User: The target is an OmpR/PhoB-type domain-containing protein from Nitrobacteraceae: MTELSKQELVVKVAALTATIEDMRRSMVLAASLPAGWRLTPKERDLFLALISNETVTKPMAMVILYGANQDGRETHSVDVFISRIRRKTEDHSVTIETINRTGYRLVDRLVWAKTLKLDTCVAH

The starting design is a 69-residue minibinder: SYDEAYEKLKSSSFRKMIEKAPKELRETYAELLEVAENAPGIDEKLEKALKKVMQLFIYVVYFYYFVFN

The two are predicted to dock like this:
């Protein structure tokens, strides 16, 4: 049956959400960022998204920071997290560029991916 | 938007990434596509939740690529 009832769809969406969030948590736990940056968990999650995507849009950042449940939150929170990351990493040659009307990108993203990938390849 | 996330999931570039992905990601992709094809027009809250799940899955697949490639 290719058509699903509303109740079946609600259940499936909830199960998919949980499964995909578990995948995300497992993968980000495998990644290491320099301890001296002192990023909070949400800042770390957002920085890792900047490494893994050419551009992180504000809607995508909101999903990363708050998951599927974003009740009442405004996208300017993304700007605040970016500002905090910039401040904490300013002495380490990290440059996060604002893409007007789109979101943010990490300058030299692939260089950072290579540098930090050694820490993420450690067996667990 | 919903349509943008859905079209991204269906894009040939994304499908090629999924073909190389582990079984768990491929199975999750298949179920997500089935649900996404059946959800439009049923409930606004459901569509909003599903849009976010699609965006999250796209991010997870790209993050997997970053970690393992």
């Amino acid at each position: 049956m290719t058509e699903l009832s509303k109740q079946e769809l609600v259940v499936k969406v909830a199960a998919l959400t949980a499964t995909i969030e578990d995948m995300r948590r497992s993968m980000v736990l495998a990644a290491s960022l320099p301890a001296g940056w002192r990023l909070t968990p949400k800042e770390r999650d957002l920085f890792l998204a900047l490494i893994s995507n050419e551009t992180v849009t504000k809607p995508m950042a909101m999903v990363i920071l708050y998951g599927a449940n974003q009740d009442g939150r405004e996208t300017h929170s993304v700007d605040v997290f970016i500002s905090r990351i910039r401040r904490k990493t300013e002495d380490h040659s990290v440059t996060i560029e604002t893409i007007n009307r789109t979101g943010y990108r990490l300058v030299d993203r692939l260089v950072w991916a290579k540098t930090l990938k050694l820490d993420t390849c450690v067996a667990h | 938007s919903y349509d943008e996330a859905y079209e991204k999931l269906k894009s040939s570039s994304f499908r090629k990434m999924i073909e190389k992905a582990p079984k768990e990601l491929r199975e999750t992709y298949a179920e997500l596509l089935e649900v996404a094809e059946n959800a439009p027009g049923i409930d606004e809250k459901l569509e909003k939740a599903l849009k976010k799940v699609m965006q999250l899955f796209i991010y997870v697949v790209y993050f997997y690529y970053f970690v393992f490639n």

Where do they meet?

Advisor: Binder helices 3 and 4 lie along a largely hydrophobic target helix, from K6 to A30. Helix 4 also reaches target residues around A49, I64 and A113. All structures and binding effects here are computed and would need experimental confirmation.

User: With the start as the reference, does L25I+N38Q+A39V leave predicted binding unchanged? Binder L25 touches target M23, N38 hydrogen-bonds to target T2's backbone, and A39 grazes target L9.

Advisor: Yes, essentially unchanged. I25 keeps M23, Q38 adds a hydrogen bond to target L4's backbone, and V39 meets L9. Binder V35 loses L9, perhaps offsetting the gains.

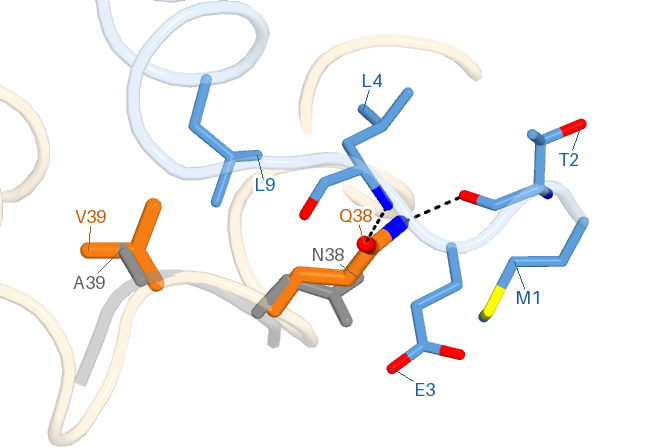
N38Q and A39V near target T2, L4 and L9, with old side chains gray, new ones orange and target residues blue. Only one of the repeated predictions is pictured each time, with dashes for its possible hydrogen bonds; the text counts only contacts that most of the models share.

User: Characterise the predicted outcome of L46F. The leucine sits against target L9, V10 and V13.

Advisor: About the same binding. Phenylalanine covers the same residues, so this patch seems to accept either hydrophobic side chain.

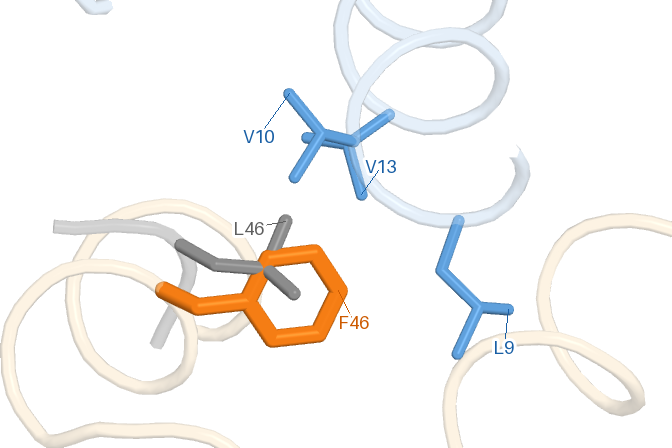
L46F beside target L9, V10 and V13.

User: Would A39V alone, at the edge of target L9, be worth keeping?

Advisor: Not especially; predicted binding barely changes. Valine reaches L9 while binder V35 again loses it, suggesting one contact merely replaces another.

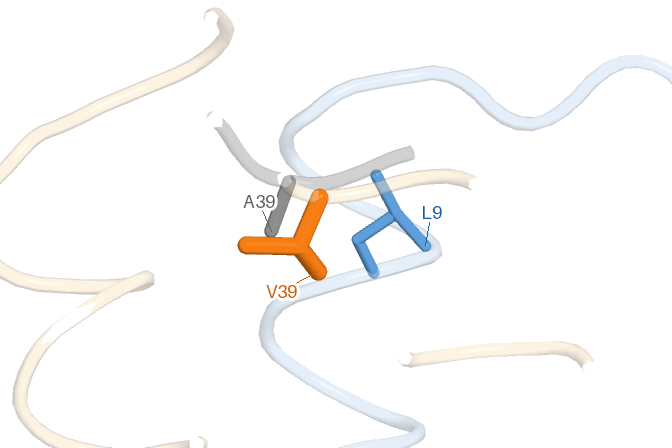
A39V beside target L9.

User: Determine whether predicted binding rises after Y59R. The tyrosine rests on target R24, A49 and I64.

Advisor: No, it falls, and the pose shifts. Arginine forms a salt bridge with target D45, but gives up the ring's packing and approaches the likewise positive R24, both probable costs.

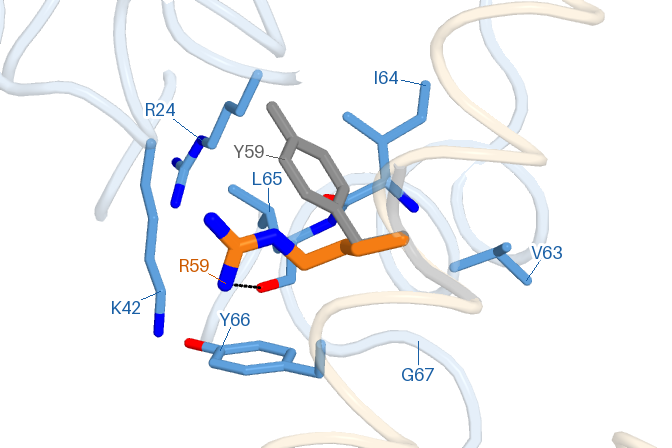
Y59R near target R24, V63 and I64, with the old binder laid onto the new pose.

User: Does K52H+V67F leave modelled binding unchanged? Binder K52 contacts target V63 and A68; V67 only brushes target K117 and T120.

Advisor: No, it goes up, and this mutant becomes the reference. H52 hydrogen-bonds to A68's backbone and touches target Q70, while F67 reaches target I51, S52 and L118. Either the polar anchor or the added packing could be responsible.

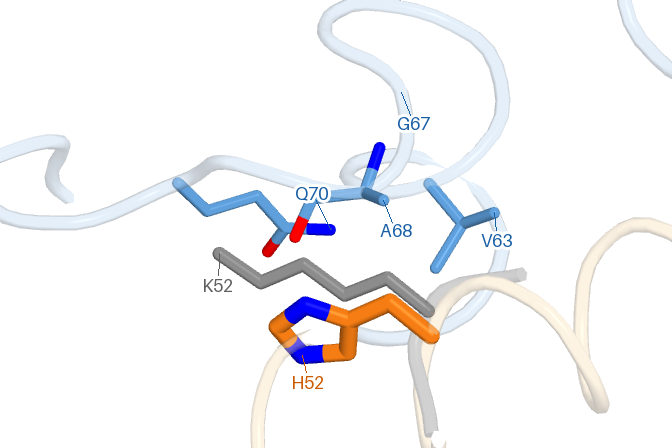
K52H beside target V63, A68 and Q70.

User: Characterise the predicted effect of L32W+L50Y+Q55W. These binder residues touch target L16, V13 and V63, respectively.

Advisor: Impaired binding. W55 finds target T57, P59 and M60, but W32 and Y50 hardly meet their partners. Bulky rings may fit these leucine sites poorly, though no mutation is isolated.

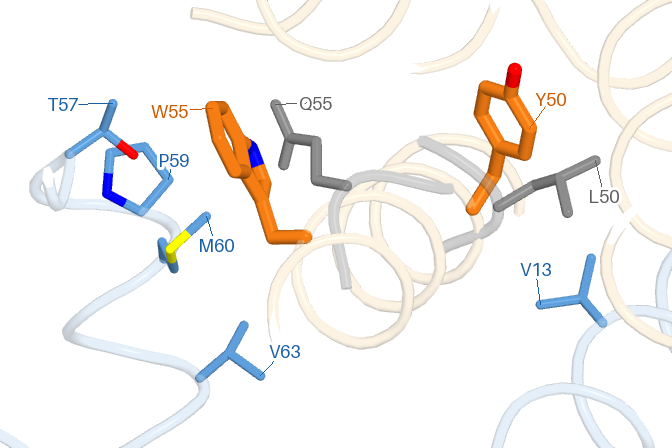
Q55W and L50Y with target V13, P59, M60 and V63.

User: Would L50E+Q55R+Y59H be worth adopting? Binder L50 contacts target V13, Q55 target V63, and Y59 target R24, A49, M60 and I64.

Advisor: No, predicted binding declines. E50 puts a charge against nonpolar V13, R55 leaves V63, and the smaller H59 loses M60. Each could weaken the packing.

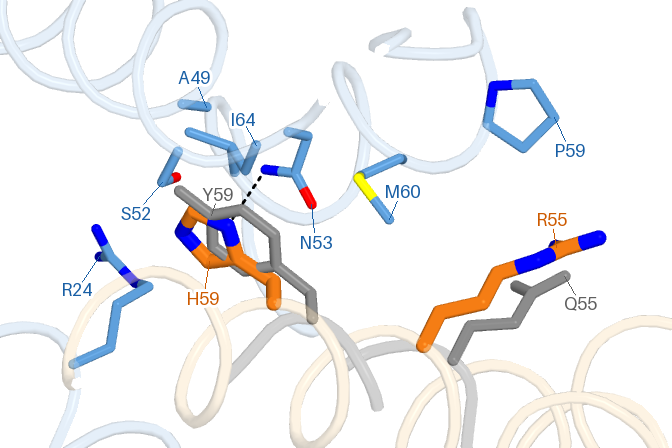
Y59H and Q55R near target R24, A49, M60 and I64.

User: Determine whether computed binding rises after L25M. The leucine touches target M23.

Advisor: Yes, it rises, making this the reference. Methionine spans target M23 and M27, and binder V60 regains M23. The longer, flexible chain probably reaches surface that leucine and isoleucine miss.

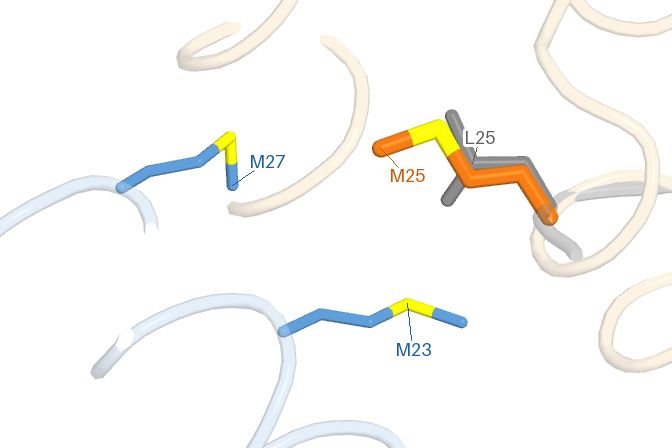
L25M beside target M23 and M27.

User: Does N38Q+L46F+A49E leave predicted binding unchanged? Binder N38 now only skims the target's N-terminus and L9, L46 covers target L9, V10 and V13, and A49 grazes target V13 and A68.

Advisor: No, it goes up, and all three join the reference. Q38 hydrogen-bonds to target L4's backbone and packs against L4 and L9; F46 keeps its patch, and E49 hardly makes contact. Glutamine's reach may help, but N38Q and L46F both appear in earlier neutral mutants, so credit is uncertain.

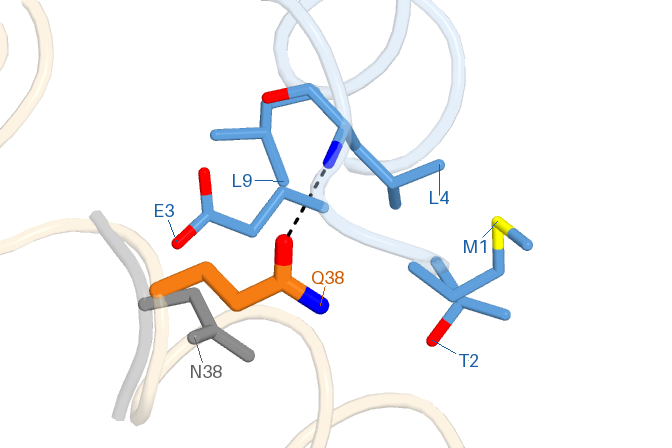
N38Q near target T2, L4 and L9.

User: Characterise the expected outcome of F63M+Y64D+F67Y. Binder F63 contacts target M27 and L48, Y64 also M27, and F67 target I51 and S52.

Advisor: Severely impaired binding. M63 loses L48, D64 barely reaches M27, and Y67 trades S52 for target A113. Removing rings and adding charge likely disrupts this hydrophobic cluster.

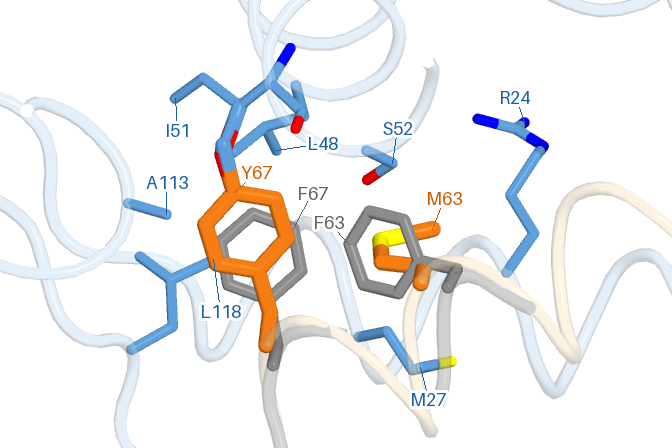
F67Y and F63M among target M27, L48, I51 and S52.

User: Would H52A+F66E be worth keeping? Binder H52 hydrogen-bonds to target A68; F66 lies against target I51, S52, L110 and A113.

Advisor: No, predicted binding declines sharply. Alanine cannot make the histidine's hydrogen bond, and E66 loses I51 and L110. Its new salt bridge with target R109 apparently cannot repay the combined losses.

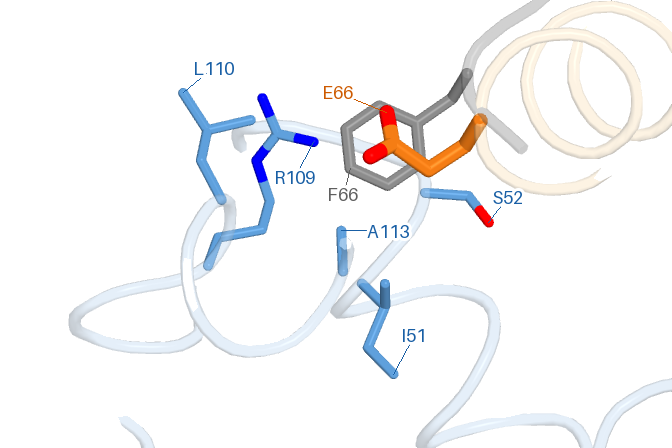
F66E among target I51, R109, L110 and A113.

User: Determine whether modelled binding rises after V35L+Y59F. Binder V35 touches target L9, K12 and L16; Y59 touches target A49, M60 and I64.

Advisor: No, it falls steeply. L35 trades L9 for target V13, F59 trades M60 for target R24, and binder Q38 loses its hold on target L4. Leucine's bulk or the missing hydroxyl could matter, but the contacts do not fully explain so large a drop.

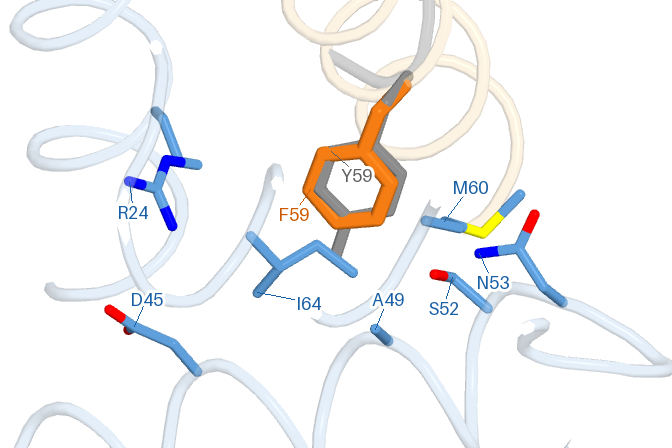
Y59F near target R24, A49, M60 and I64.

User: Does E24R+D43N+Y59N leave predicted binding unchanged? Binder E24 touches target M23, D43 pairs with target K6, and Y59 is as before.

Advisor: No, it goes far down. Binder R24 gains a salt bridge with target D22, but neutral N43 loses K6, and N59 retains only target I64. The lost charge pair and ring are both plausible causes.

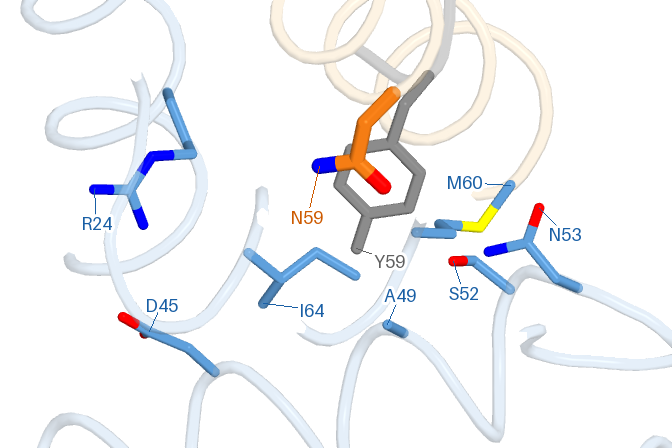
Y59N near target A49, M60 and I64.

User: Characterise the computed outcome of K45I+E49Y. Binder K45 grazes target D71, and E49 target A68.

Advisor: Impaired binding. I45 makes no lasting contact, while Y49 packs against target V13 and A68 and hydrogen-bonds to target T17. Losses elsewhere, binder E31 with target K12 and binder V60 with target I20, may outweigh this.

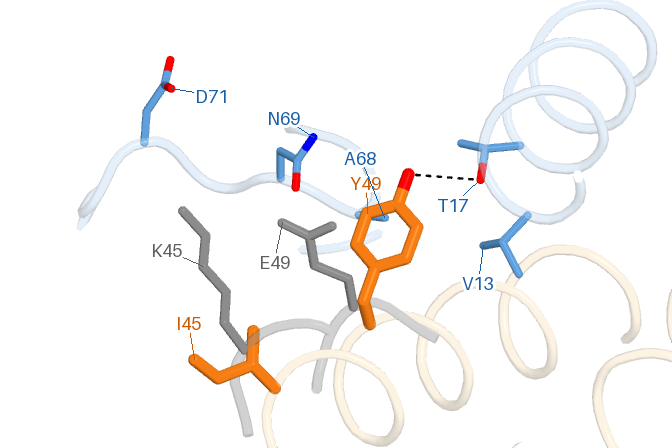
E49Y and K45I near target V13, T17, A68 and D71.

User: Would E31Q be worth adopting? The glutamate forms a salt bridge with target K12 and touches target L16.

Advisor: Not especially; predicted binding barely changes. Glutamine keeps L16 but loses the bridge. That pair therefore seems dispensable, and its loss is unlikely to explain the previous mutant's decline.

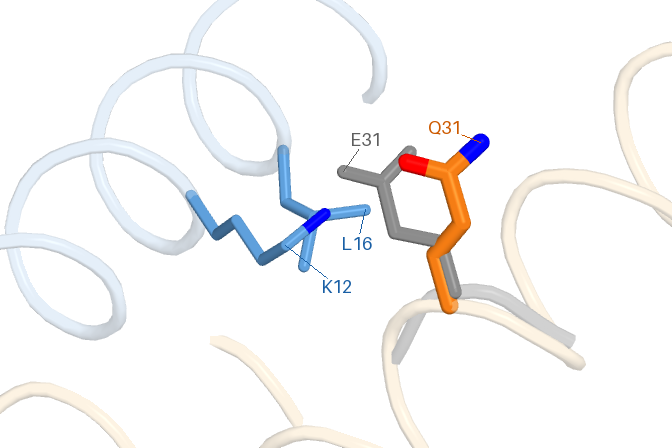
E31Q beside target K12 and L16.

User: Determine whether predicted binding rises after L32W+V35A. Both binder residues contact target L16, and V35 also target L9 and K12.

Advisor: No, it falls heavily. W32 touches target V13 and L16, but A35 scarcely reaches valine's partners. Valine may be the size that fits here, though neither of its replacements appears alone.

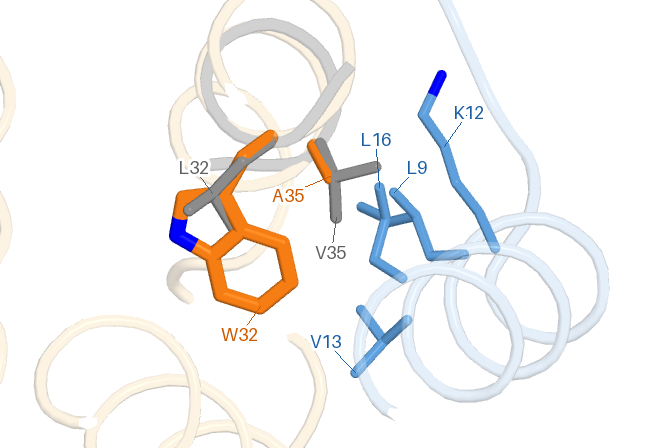
V35A and L32W near target L9, K12, V13 and L16.

User: Which design is best overall?

Advisor: The reference carrying L25M+N38Q+L46F+A49E+K52H+V67F, which has a confidently modelled interface and is predicted to bind far better than the start: SYDEAYEKLKSSSFRKMIEKAPKEMRETYAELLEVAEQAPGIDEKFEKELKHVMQLFIYVVYFYYFFFN

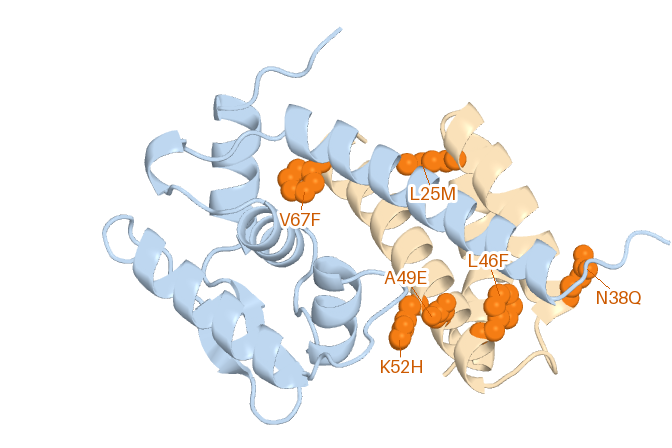
The final complex, with the target pale blue, the binder pale orange and side chains that differ from the start as orange spheres.

User: What does this target want from a binder?

Advisor: The predictions favor well-fitted hydrophobic packing. Along the target helix, that means binder leucine or phenylalanine at 46, valine at 35, leucine at 32, and methionine at 25 bridging target M23 and M27. Binder L56, F57 and V60 cover target I20, though no mutant probes them.

They also favor aromatics on helix 4: Y59 against target A49, M60 and I64, F63 and Y64 against target M27, and F66 and F67 against target I51. Binder H52 and Q38 supply hydrogen bonds to the target backbone, and D43 pairs with target K6, while the charge at binder 31 looks optional.

They disfavor replacing Y59, resizing V35, placing tryptophan at 32, and exchanging aromatic packing for charge, even when a salt bridge forms. Most of these preferences come from combined mutations, so individual contributions remain uncertain.